The target is a C-type lectin domain-containing protein from Acanthomorphata, possibly a single domain of it.

Target sequence: EERADVEEAQAPDKQLFLCVSPVRFSFCPDGWFKHGARCFRFVNSPMSWHNAEEYCNSLGAQLPSASNPSEYRFLQQLTQTASQTTAWLGGFYLQSRWMWIDRQGFYYANWYSQATATSYPCIYLNSNKGWSNANCNTNLRFICSVSPGSC

Starting nanobody, numbered sequentially rather than by an antibody scheme: QVQLVESGGGSVQAGGSLRLSCAASGKISSVLQYGWFRQAPGKEREGVAALNVDSGKPYYADSVKGRFTVSLDNAKNTVYLQMNSLKPEDTALYYCAASEASFNGFDPKIEYDYWGQGTQVTVSA

Computed backbone of the complex, before any changes:
């Protein structure tokens, strides 16, 4: 179960995730939802891919990877709970390769549609069937994720 | 989640004007951009105009700049396309579309999540 939160509240909470404890997440802070070893938050303020990543970084988080079908389905469900159908993910195209900004390996692919990567080098969740790529200057709402013990 | 209903199409002689309307309903708070597209028989659908909801800034295809104007009435949740100085090559089925994405510039390839059924515009010589 996920909640869509008003993004204005994030400004006072920017320091919550700086140097979090190495303890496994037993629960996530208010407004964040657990899946596997990570906490996730849907941010309802549209931003470019780069600005979205910087916003996540200010919270001690990053744009998320989706490394298997279960993670993708969770991200899709989080997006639906926020009453949206699309959201930036942390995938980007660099030097002929797709990569995740959170440094997970890009081994799982779940393309719903794929346009020319050099023109559209940023990945967004597009549907329950998979992700797509877009111009990184496109403003989209997005998801932030954080792993426990990151410091 | 967003429904779009176009109206205002019809037949007009070259040099004439038409105003298309697109009534938006449903979860319209998620929409960041509206677009108008058209498809002539035997041709691919093409972008005509786009309107960024937050800034109110319009964008136009080169073929319609100076002749078409897109606008939004927030009180009625209705997007308009004012088409002036119509030419026979403007004959097409015109579609309204809405997206949860936006781009500060014209990008006719921005994917749109919601589409209307279209309204026919016919311009005779």
């Amino acid at each position: 179960e996920e909640r869509a939160d008003v993004e204005e509240a994030q400004a006072p909470d920017k320091q919550l995730f700086l140097c979090v404890s190495p303890v496994r997440f037993s629960f996530c802070p208010d407004g964040w939802f657990k899946h596997g070893a990570r906490c996730f938050r849907f941010v309802n303020s549209p931003m470019s891919w780069h600005n979205a990543e910087e916003y996540c970084n200010s919270l001690g988080a990053q744009l998320p990877s989706a490394s298997n079908p279960s993670e993708y389905r969770f991200l899709q469900q989080l997006t639906q709970t926020a009453s949206q159908t699309t959201a930036w993910l942390g995938g980007f195209y660099l030097q002929s390769r797709w990569m995740w900004i959170d440094r997970q390996g890009f081994y799982y692919a779940n393309w719903y549609s794929q346009a020319t990567a050099t023109s559209y080098p940023c990945i967004y969740l597009n549907s329950n069937k998979g992700w797509s790529n877009a111009n990184c200057n496109t403003n989209l709402r997005f998801i932030c994720s954080v792993s426990p013990g990151s410091c | 989640q967003v429904q779009l209903v176009e109206s205002g199409g019809g037949s007009v002689q070259a040099g004439g004007s038409l105003r298309l309307s697109c009534a938006a309903s449903g979860k319209i708070s998620s929409v960041l951009q509206y677009g108008w597209f058209r498809q002539a028989p035997g041709k691919e659908r093409e972008g005509v105009a786009a309107l960024n909801v937050d800034s109110g800034k319009p964008y136009y295809a080169d073929s319609v700049k100076g002749r078409f104007t897109v606008s939004l009435d927030n009180a009625k949740n209705t997007v308009y396309l004012q088409m002036n100085s119509l030419k026979p090559e403007d004959t097409a089925l015109y579609y309204c579309a809405a997206s949860e994405a936006s781009f500060n510039g014209f990008d006719p390839k921005i994917e749109y999540d919601y589409w209307g059924q279209g309204t026919q515009v016919t311009v005779s010589a």

Nothing here has been assayed: every structure and every effect on binding is a model's prediction.

We begin with the starting nanobody as our reference and make Leu32Phe+Glu100Tyr+Glu111Ile. The variant ranks far lower, and it has no reliable pose. In the reference, Leu32 in CDR1 rests against the target's Pro46 and Arg141. In CDR3, Glu100 hydrogen bonds to the target's Thr85 and Thr86, and Glu111 to its Tyr124. Removing both carboxylates plausibly costs those bonds, but we cannot divide the blame among the edits.

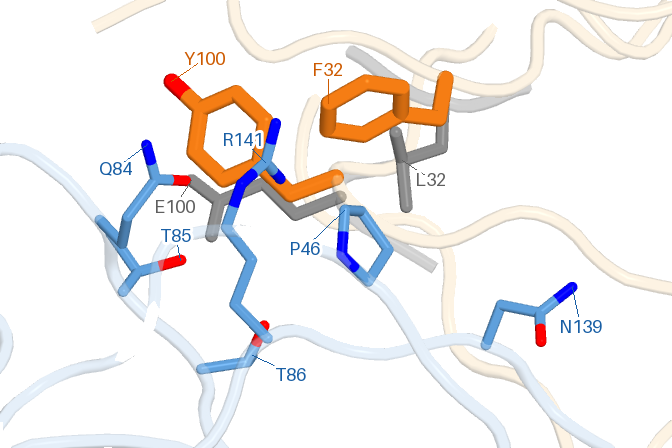
Leu32Phe and Glu100Tyr near the target's Pro46, Thr85, Thr86 and Arg141, with old side chains gray, new ones orange and target residues blue. Here and below, any dashes link polar atoms that lie close in one sampled model; the discussion ignores those that don't recur across predictions.

Next comes Leu32Ile+Ser102Thr+Phe103Ile, which is computed to be strongly unfavorable. Ser102 in CDR3 normally pairs its backbone with that of the target's Asn139, and Phe103 lies against the target's Asn137. All the new side chains branch close to the backbone, which could hinder such a close approach. With no dependable pose, that remains a guess.

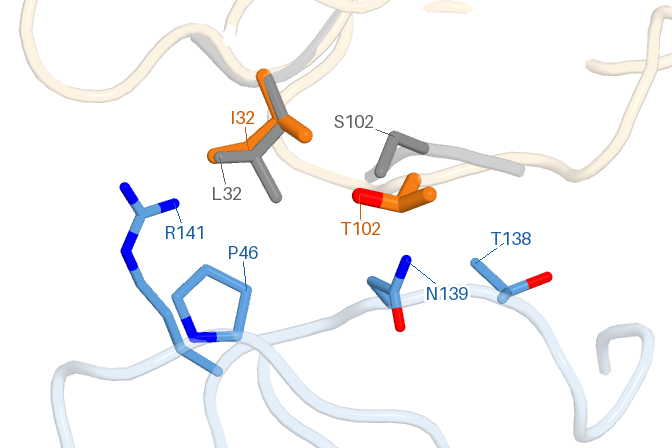
Leu32Ile and Ser102Thr beside the target's Pro46, Asn139 and Arg141.

With Leu32Val+Glu100Leu+Ser102His, the modelled interface deteriorates sharply, and again the nanobody finds no settled position. Valine shortens the side chain that met the target's Pro46, leucine cannot accept hydrogen bonds from the target's threonines, and histidine adds a ring beside the backbone pairing. Any of these could matter.

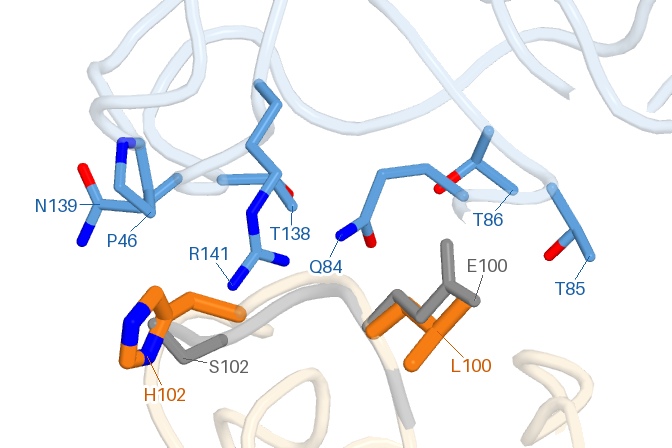
Glu100Leu and Ser102His with the target's Thr85, Thr86 and Asn139.

Now take a single edit in CDR3, Ala101Glu. It is predicted to diminish binding greatly. The alanine's methyl group sits against the target's Leu140, whereas the variant cannot be placed with confidence. A long, charged side chain probably suits that nonpolar contact poorly.

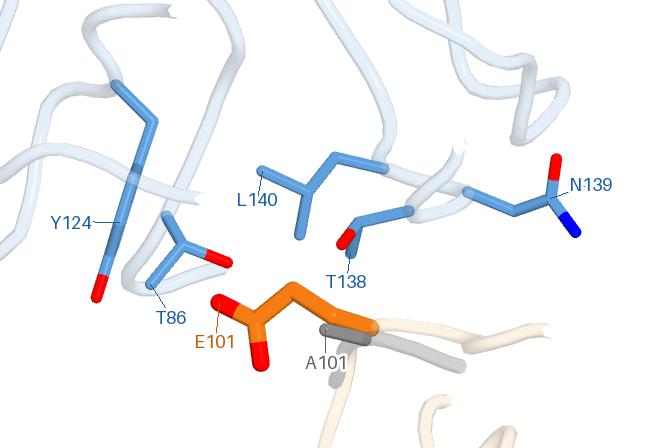
Ala101Glu among the target's Thr86, Tyr124 and Leu140.

What about Glu100Asp+Ala101Leu? This pair is expected to hurt, and its pose is uncertain too. Aspartate keeps the charge but has less reach toward the target's Thr85 and Thr86. Leucine is nonpolar like the target's Leu140, yet much bulkier than alanine. Position 101 may have little room, though this step does not test it alone.

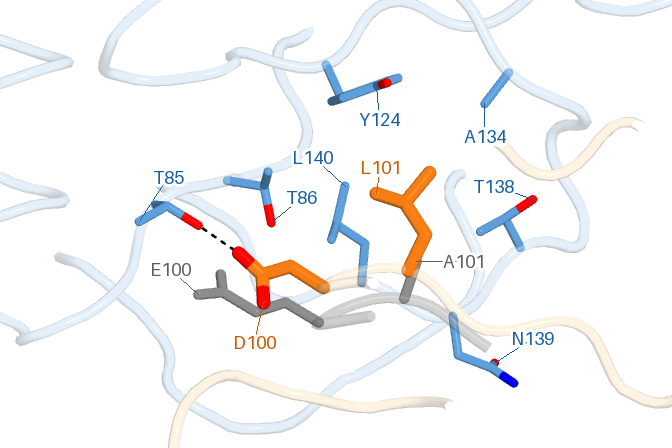
Glu100Asp+Ala101Leu near the target's Thr85, Thr86 and Leu140.

We turn to Val53Thr+Pro108Ser, which ranks higher and becomes the reference. Position 53, in CDR2, has no lasting contact before or after. In CDR3, Pro108 had none either, but Ser108 brushes the target's Tyr120, Ala134, Asn135 and Thr138. The nanobody's Lys109 now meets the target's Ala115, its Ile110 meets Tyr124, and its Glu100 backbone bonds to Arg141, while Phe103 leaves the target's Asn137. Replacing proline frees the backbone and restores an amide hydrogen, so my inference is that the loop can settle differently.

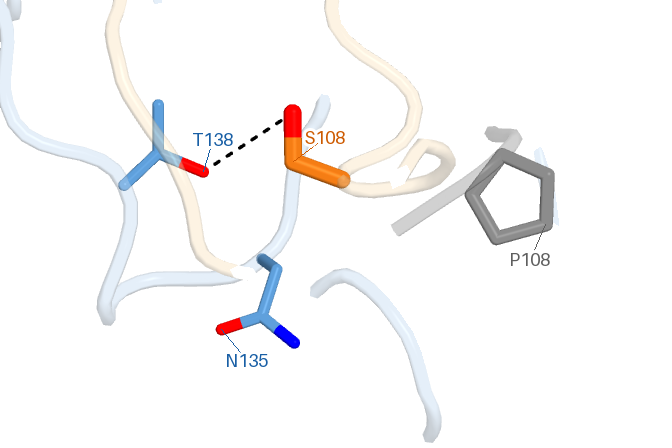
Pro108Ser alongside the target's Asn135 and Thr138.

On that new reference, Lys27Pro is computed to be unfavorable. Lys27 in CDR1 leans on the target's Ser83, and proline makes no persistent contact. Losing the long, flexible side chain may explain the result, as may stiffening the loop.

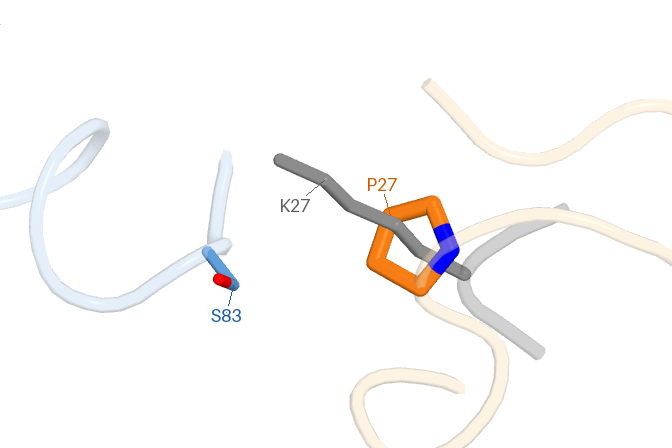
Lys27Pro next to the target's Ser83.

The following step, Ser30Thr+Asp113Ala, is predicted to boost binding, and we carry both edits forward. In CDR1, Thr30 keeps the backbone hydrogen bond to the target's Arg141 and adds packing against its Gln84. In CDR3, Asp113 only grazed the target's Thr85 and Thr86, and alanine grazes just Thr85. The extra methyl group could help, and so could removing a charge with no clear partner.

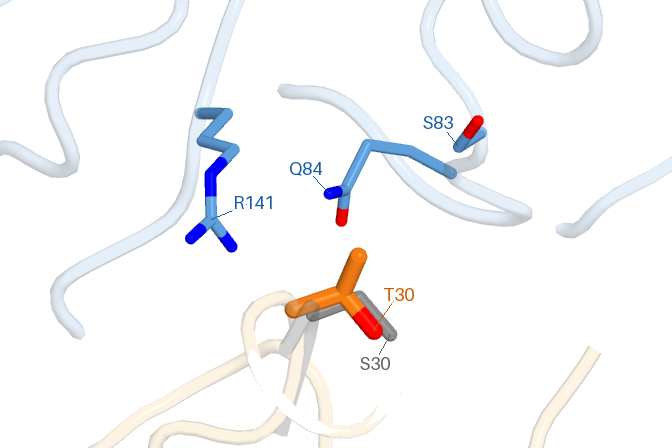
Ser30Thr with the target's Ser83, Gln84 and Arg141.

Lys27His+Thr30Gln+Asp107Glu makes the modelled interface deteriorate badly. Gln30 preserves the threonine's contacts. However, His27 loses the hydrogen bond that lysine now makes to the target's Ser83, and Glu107 in CDR3 gives up the aspartate's light touch on the target's Tyr120 and Asn135. The nanobody's Leu32 gains contact with the target's Arg141, while Phe103 comes away from its Thr138. These modest changes do not fully explain so large a drop.

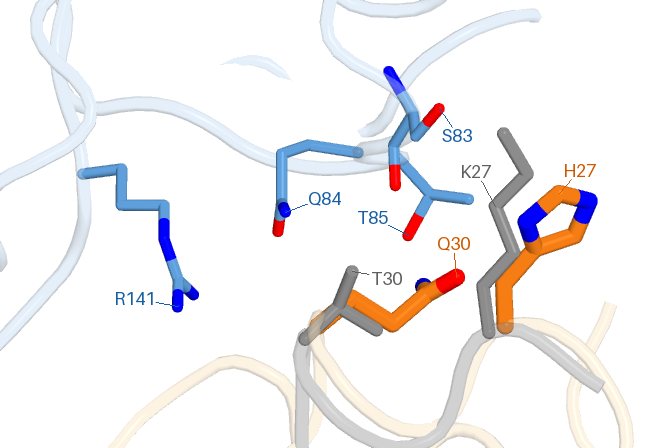
Lys27His and Thr30Gln near the target's Ser83, Gln84 and Arg141.

Then we have Thr30Ser+Glu100Asp, which ranks lower than the reference. Glu100 lies along the target's Gln84 and Thr85 and bonds to both the side chains and the backbone of Thr85 and Thr86. Asp100 retains only its bond to Thr85. Ser30 stops packing against the target's Gln84, and Lys27 loses its bond to Ser83, although Leu32 picks up the target's Arg141. The shorter acid looks like the main cost, but it is not isolated.

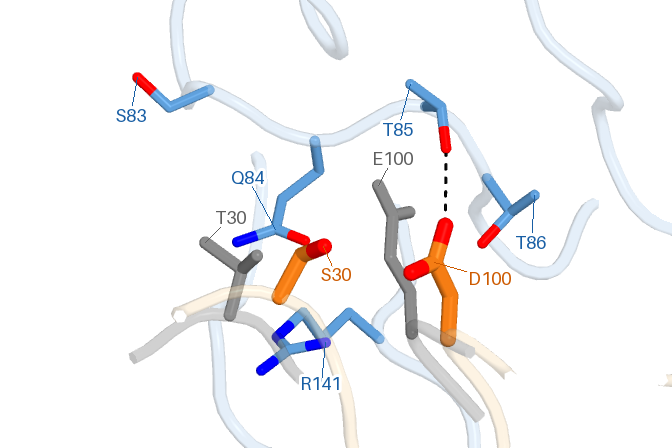
Thr30Ser+Glu100Asp facing the target's Gln84, Thr85, Thr86 and Arg141.

Glu100Trp, on its own, is expected to hurt a great deal. The hydrogen bond network with the target's Thr85 and Thr86 gives way to an unreliable pose. An indole is bulky and cannot accept hydrogen bonds as a carboxylate does, so both shape and chemistry seem mismatched.

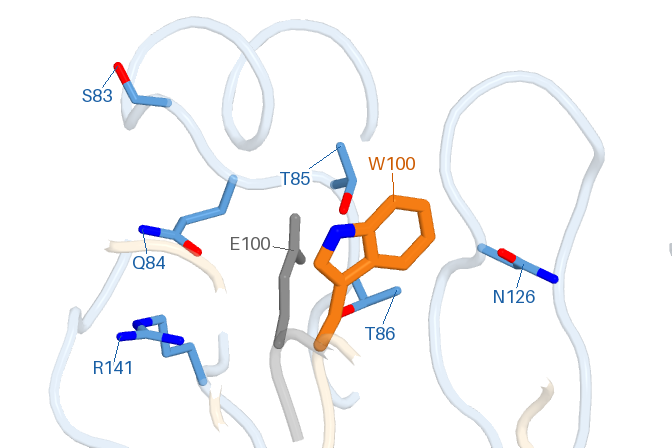
Glu100Trp by the target's Gln84, Thr85 and Thr86.

Another single edit, Ser102Arg, is computed to be highly unfavorable, with no trustworthy placement on the target. Serine's contact with the target's Asn139 is backbone to backbone, which arginine could make in principle. Its size or charge may keep the two chains from coming close enough.

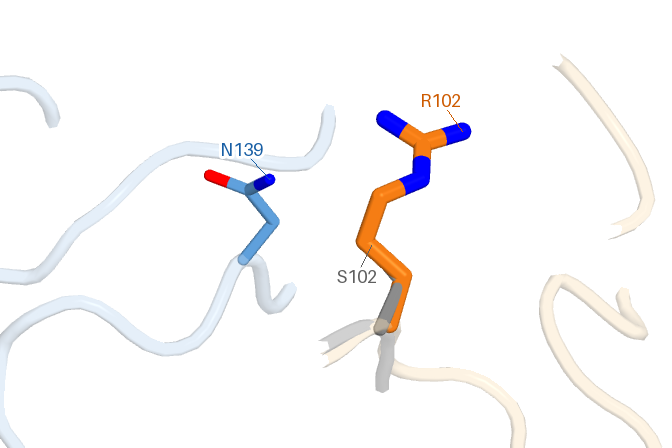
Ser102Arg beside the target's Asn139.

With Thr30Ser+Thr53Val+Lys109Gly, the modelled interface improves, and this becomes the reference. Positions 30 and 53 return to their starting residues. Ser30 now hydrogen bonds to the target's Gln84 and keeps its backbone bond to Arg141, while Val53 stays out of contact. Lys109 had rested on the target's Ala115 and Tyr120; Gly109 instead bonds through its backbone to the target's Tyr124. The nanobody's Phe103 also gains contact with the target's Asn135. Glycine's flexibility may let CDR3 lie closer, though the credit belongs to the set. We also see that the earlier threonines are not required here.

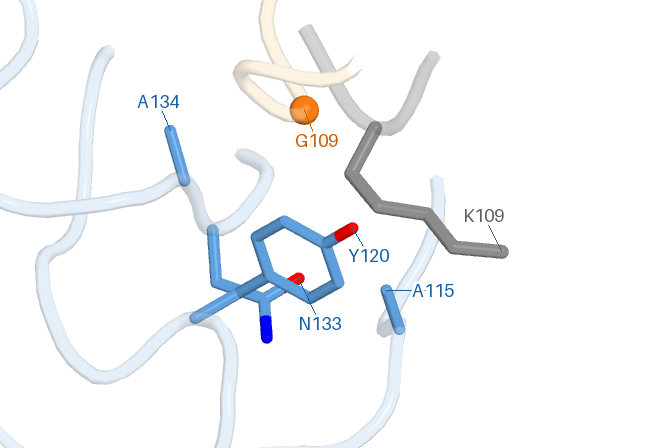
Lys109Gly near the target's Ala115, Tyr120, Asn133 and Ala134.

Consider Glu100Asp+Gly109Asn+Ile110Leu, which is predicted to diminish binding severely. Asp100 keeps much of its hydrogen bonding this time but no longer packs against the target's Gln84 and Thr85. Asn109 trades the bond to the target's Tyr124 for contact with its Ala115 and a bond to its Asn133 backbone. Ile110 had nestled among the target's Trp88, Tyr124, Ala134, Thr138 and Leu140, whereas leucine reaches only Tyr124. That suggests the shape of the side chain matters in this largely hydrophobic patch. The nanobody also loses the bond from Ser30 to the target's Gln84, and the contacts of Phe103 and Ser108 with its Asn135.

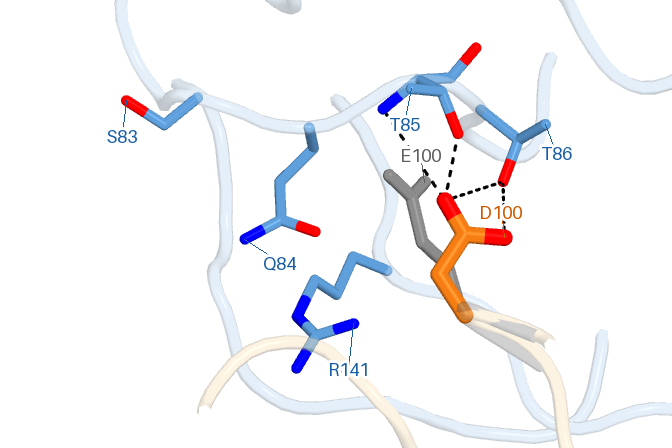
Glu100Asp with the target's Gln84, Thr85, Thr86 and Arg141.

Phe103Tyr is expected to help, and we adopt it as the reference. The ring still lies against the target's Asn135 and Thr138, and the residue now hydrogen bonds to Asn135 as well. Because this edit stands alone, we can credit the added hydroxyl, which seems well suited to a polar loop.

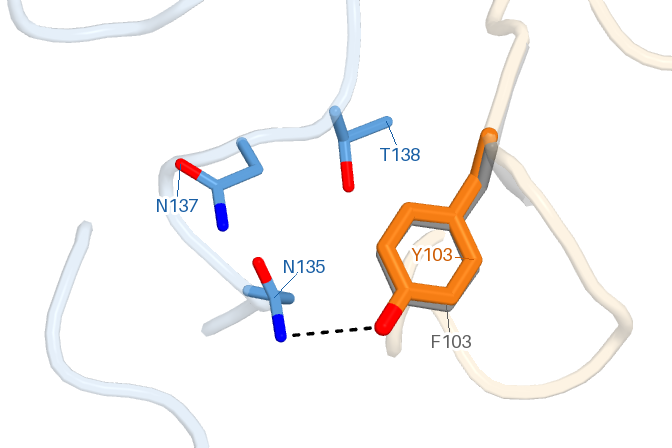
Phe103Tyr against the target's Asn135, Asn137 and Thr138.

We try Ser102Arg again in this background, and it ranks far lower. Where serine pairs with the backbone of the target's Asn139, arginine once more leaves no convincing pose. Along with the threonine and histidine variants, this suggests that position 102 needs to stay small.

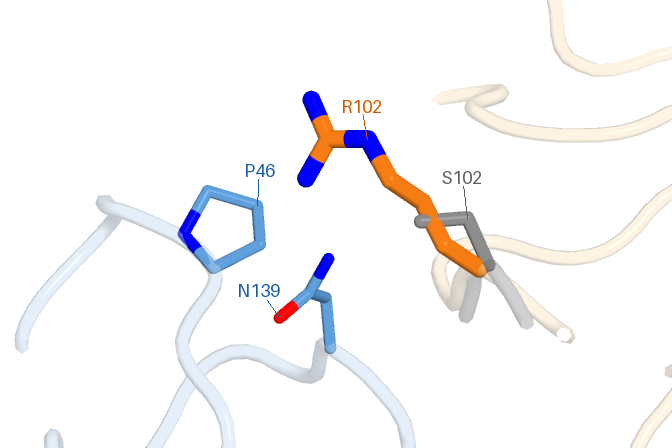
Ser102Arg with the target's Pro46 and Asn139.

Ser99Gly+Tyr103Phe+Ser108Thr is computed to be unfavorable, so the reference stands. Position 99 in CDR3 makes no regular contact either way. Phe103 touches the target's Asn135 and Asn137 but lacks the tyrosine's hydrogen bond, consistent with what we saw for that edit in reverse. Ser108 had paired its backbone with the target's Asn135 and packed against Thr138; Thr108 makes a backbone bond to Thr138 instead. The nanobody's Gly109 also loses its bond to the target's Tyr124, hinting that this stretch has shifted.

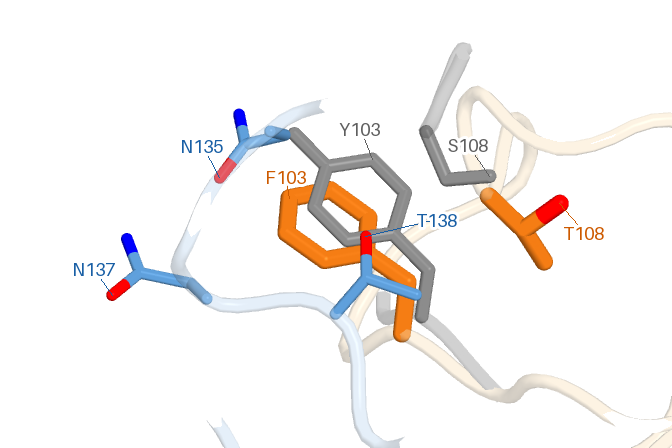
Tyr103Phe and Ser108Thr near the target's Asn135, Asn137 and Thr138.

The best design overall is therefore the reference we reached with Phe103Tyr. It differs from the start by Phe103Tyr+Pro108Ser+Lys109Gly+Asp113Ala, all in CDR3. It ranks far higher than the starting nanobody, and its interface is modelled with confidence.

Final sequence: QVQLVESGGGSVQAGGSLRLSCAASGKISSVLQYGWFRQAPGKEREGVAALNVDSGKPYYADSVKGRFTVSLDNAKNTVYLQMNSLKPEDTALYYCAASEASYNGFDSGIEYAYWGQGTQVTVSA

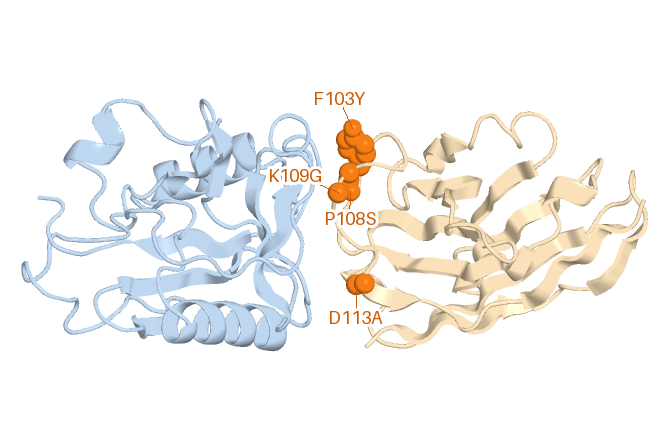
The whole final complex, with the target pale blue, the nanobody pale orange and side chains that differ from the start as orange spheres.

So what does this target want from a binder? The predictions favor a CDR3 anchored by glutamate at 100, with the reach and the acceptors to engage the target's Thr85 and Thr86. They favor small residues after it, alanine at 101 and serine at 102, where the backbone pairs with the target's Asn139. At 103 they prefer tyrosine, which both packs against and bonds to the target's Asn135.

Further along, they favor serine at 108 and glycine at 109, whose backbones bond to the target's Asn135 and Tyr124, and isoleucine at 110 for the patch around the target's Trp88 and Leu140. Acids flank this stretch in the final model: Asp107 bonds to the target's Tyr120, and Glu111 bonds to its Tyr124 and Asn126 and forms a salt bridge with its Lys129. CDR1 adds support, with Lys27 at the target's Ser83, Leu32 at its Pro46, and Ser29 and Ser30 offering their backbones to its Arg141.

The clearest predicted liabilities, each tested alone, are proline at 27, tryptophan at 100, glutamate at 101 and arginine at 102. Shortening Glu100 or reshaping Ile110 also looks risky, though we saw those only alongside other edits. Overall, the predictions favor a compact, adaptable CDR3 that brings its backbone close to the target, with larger side chains where they have a matching partner.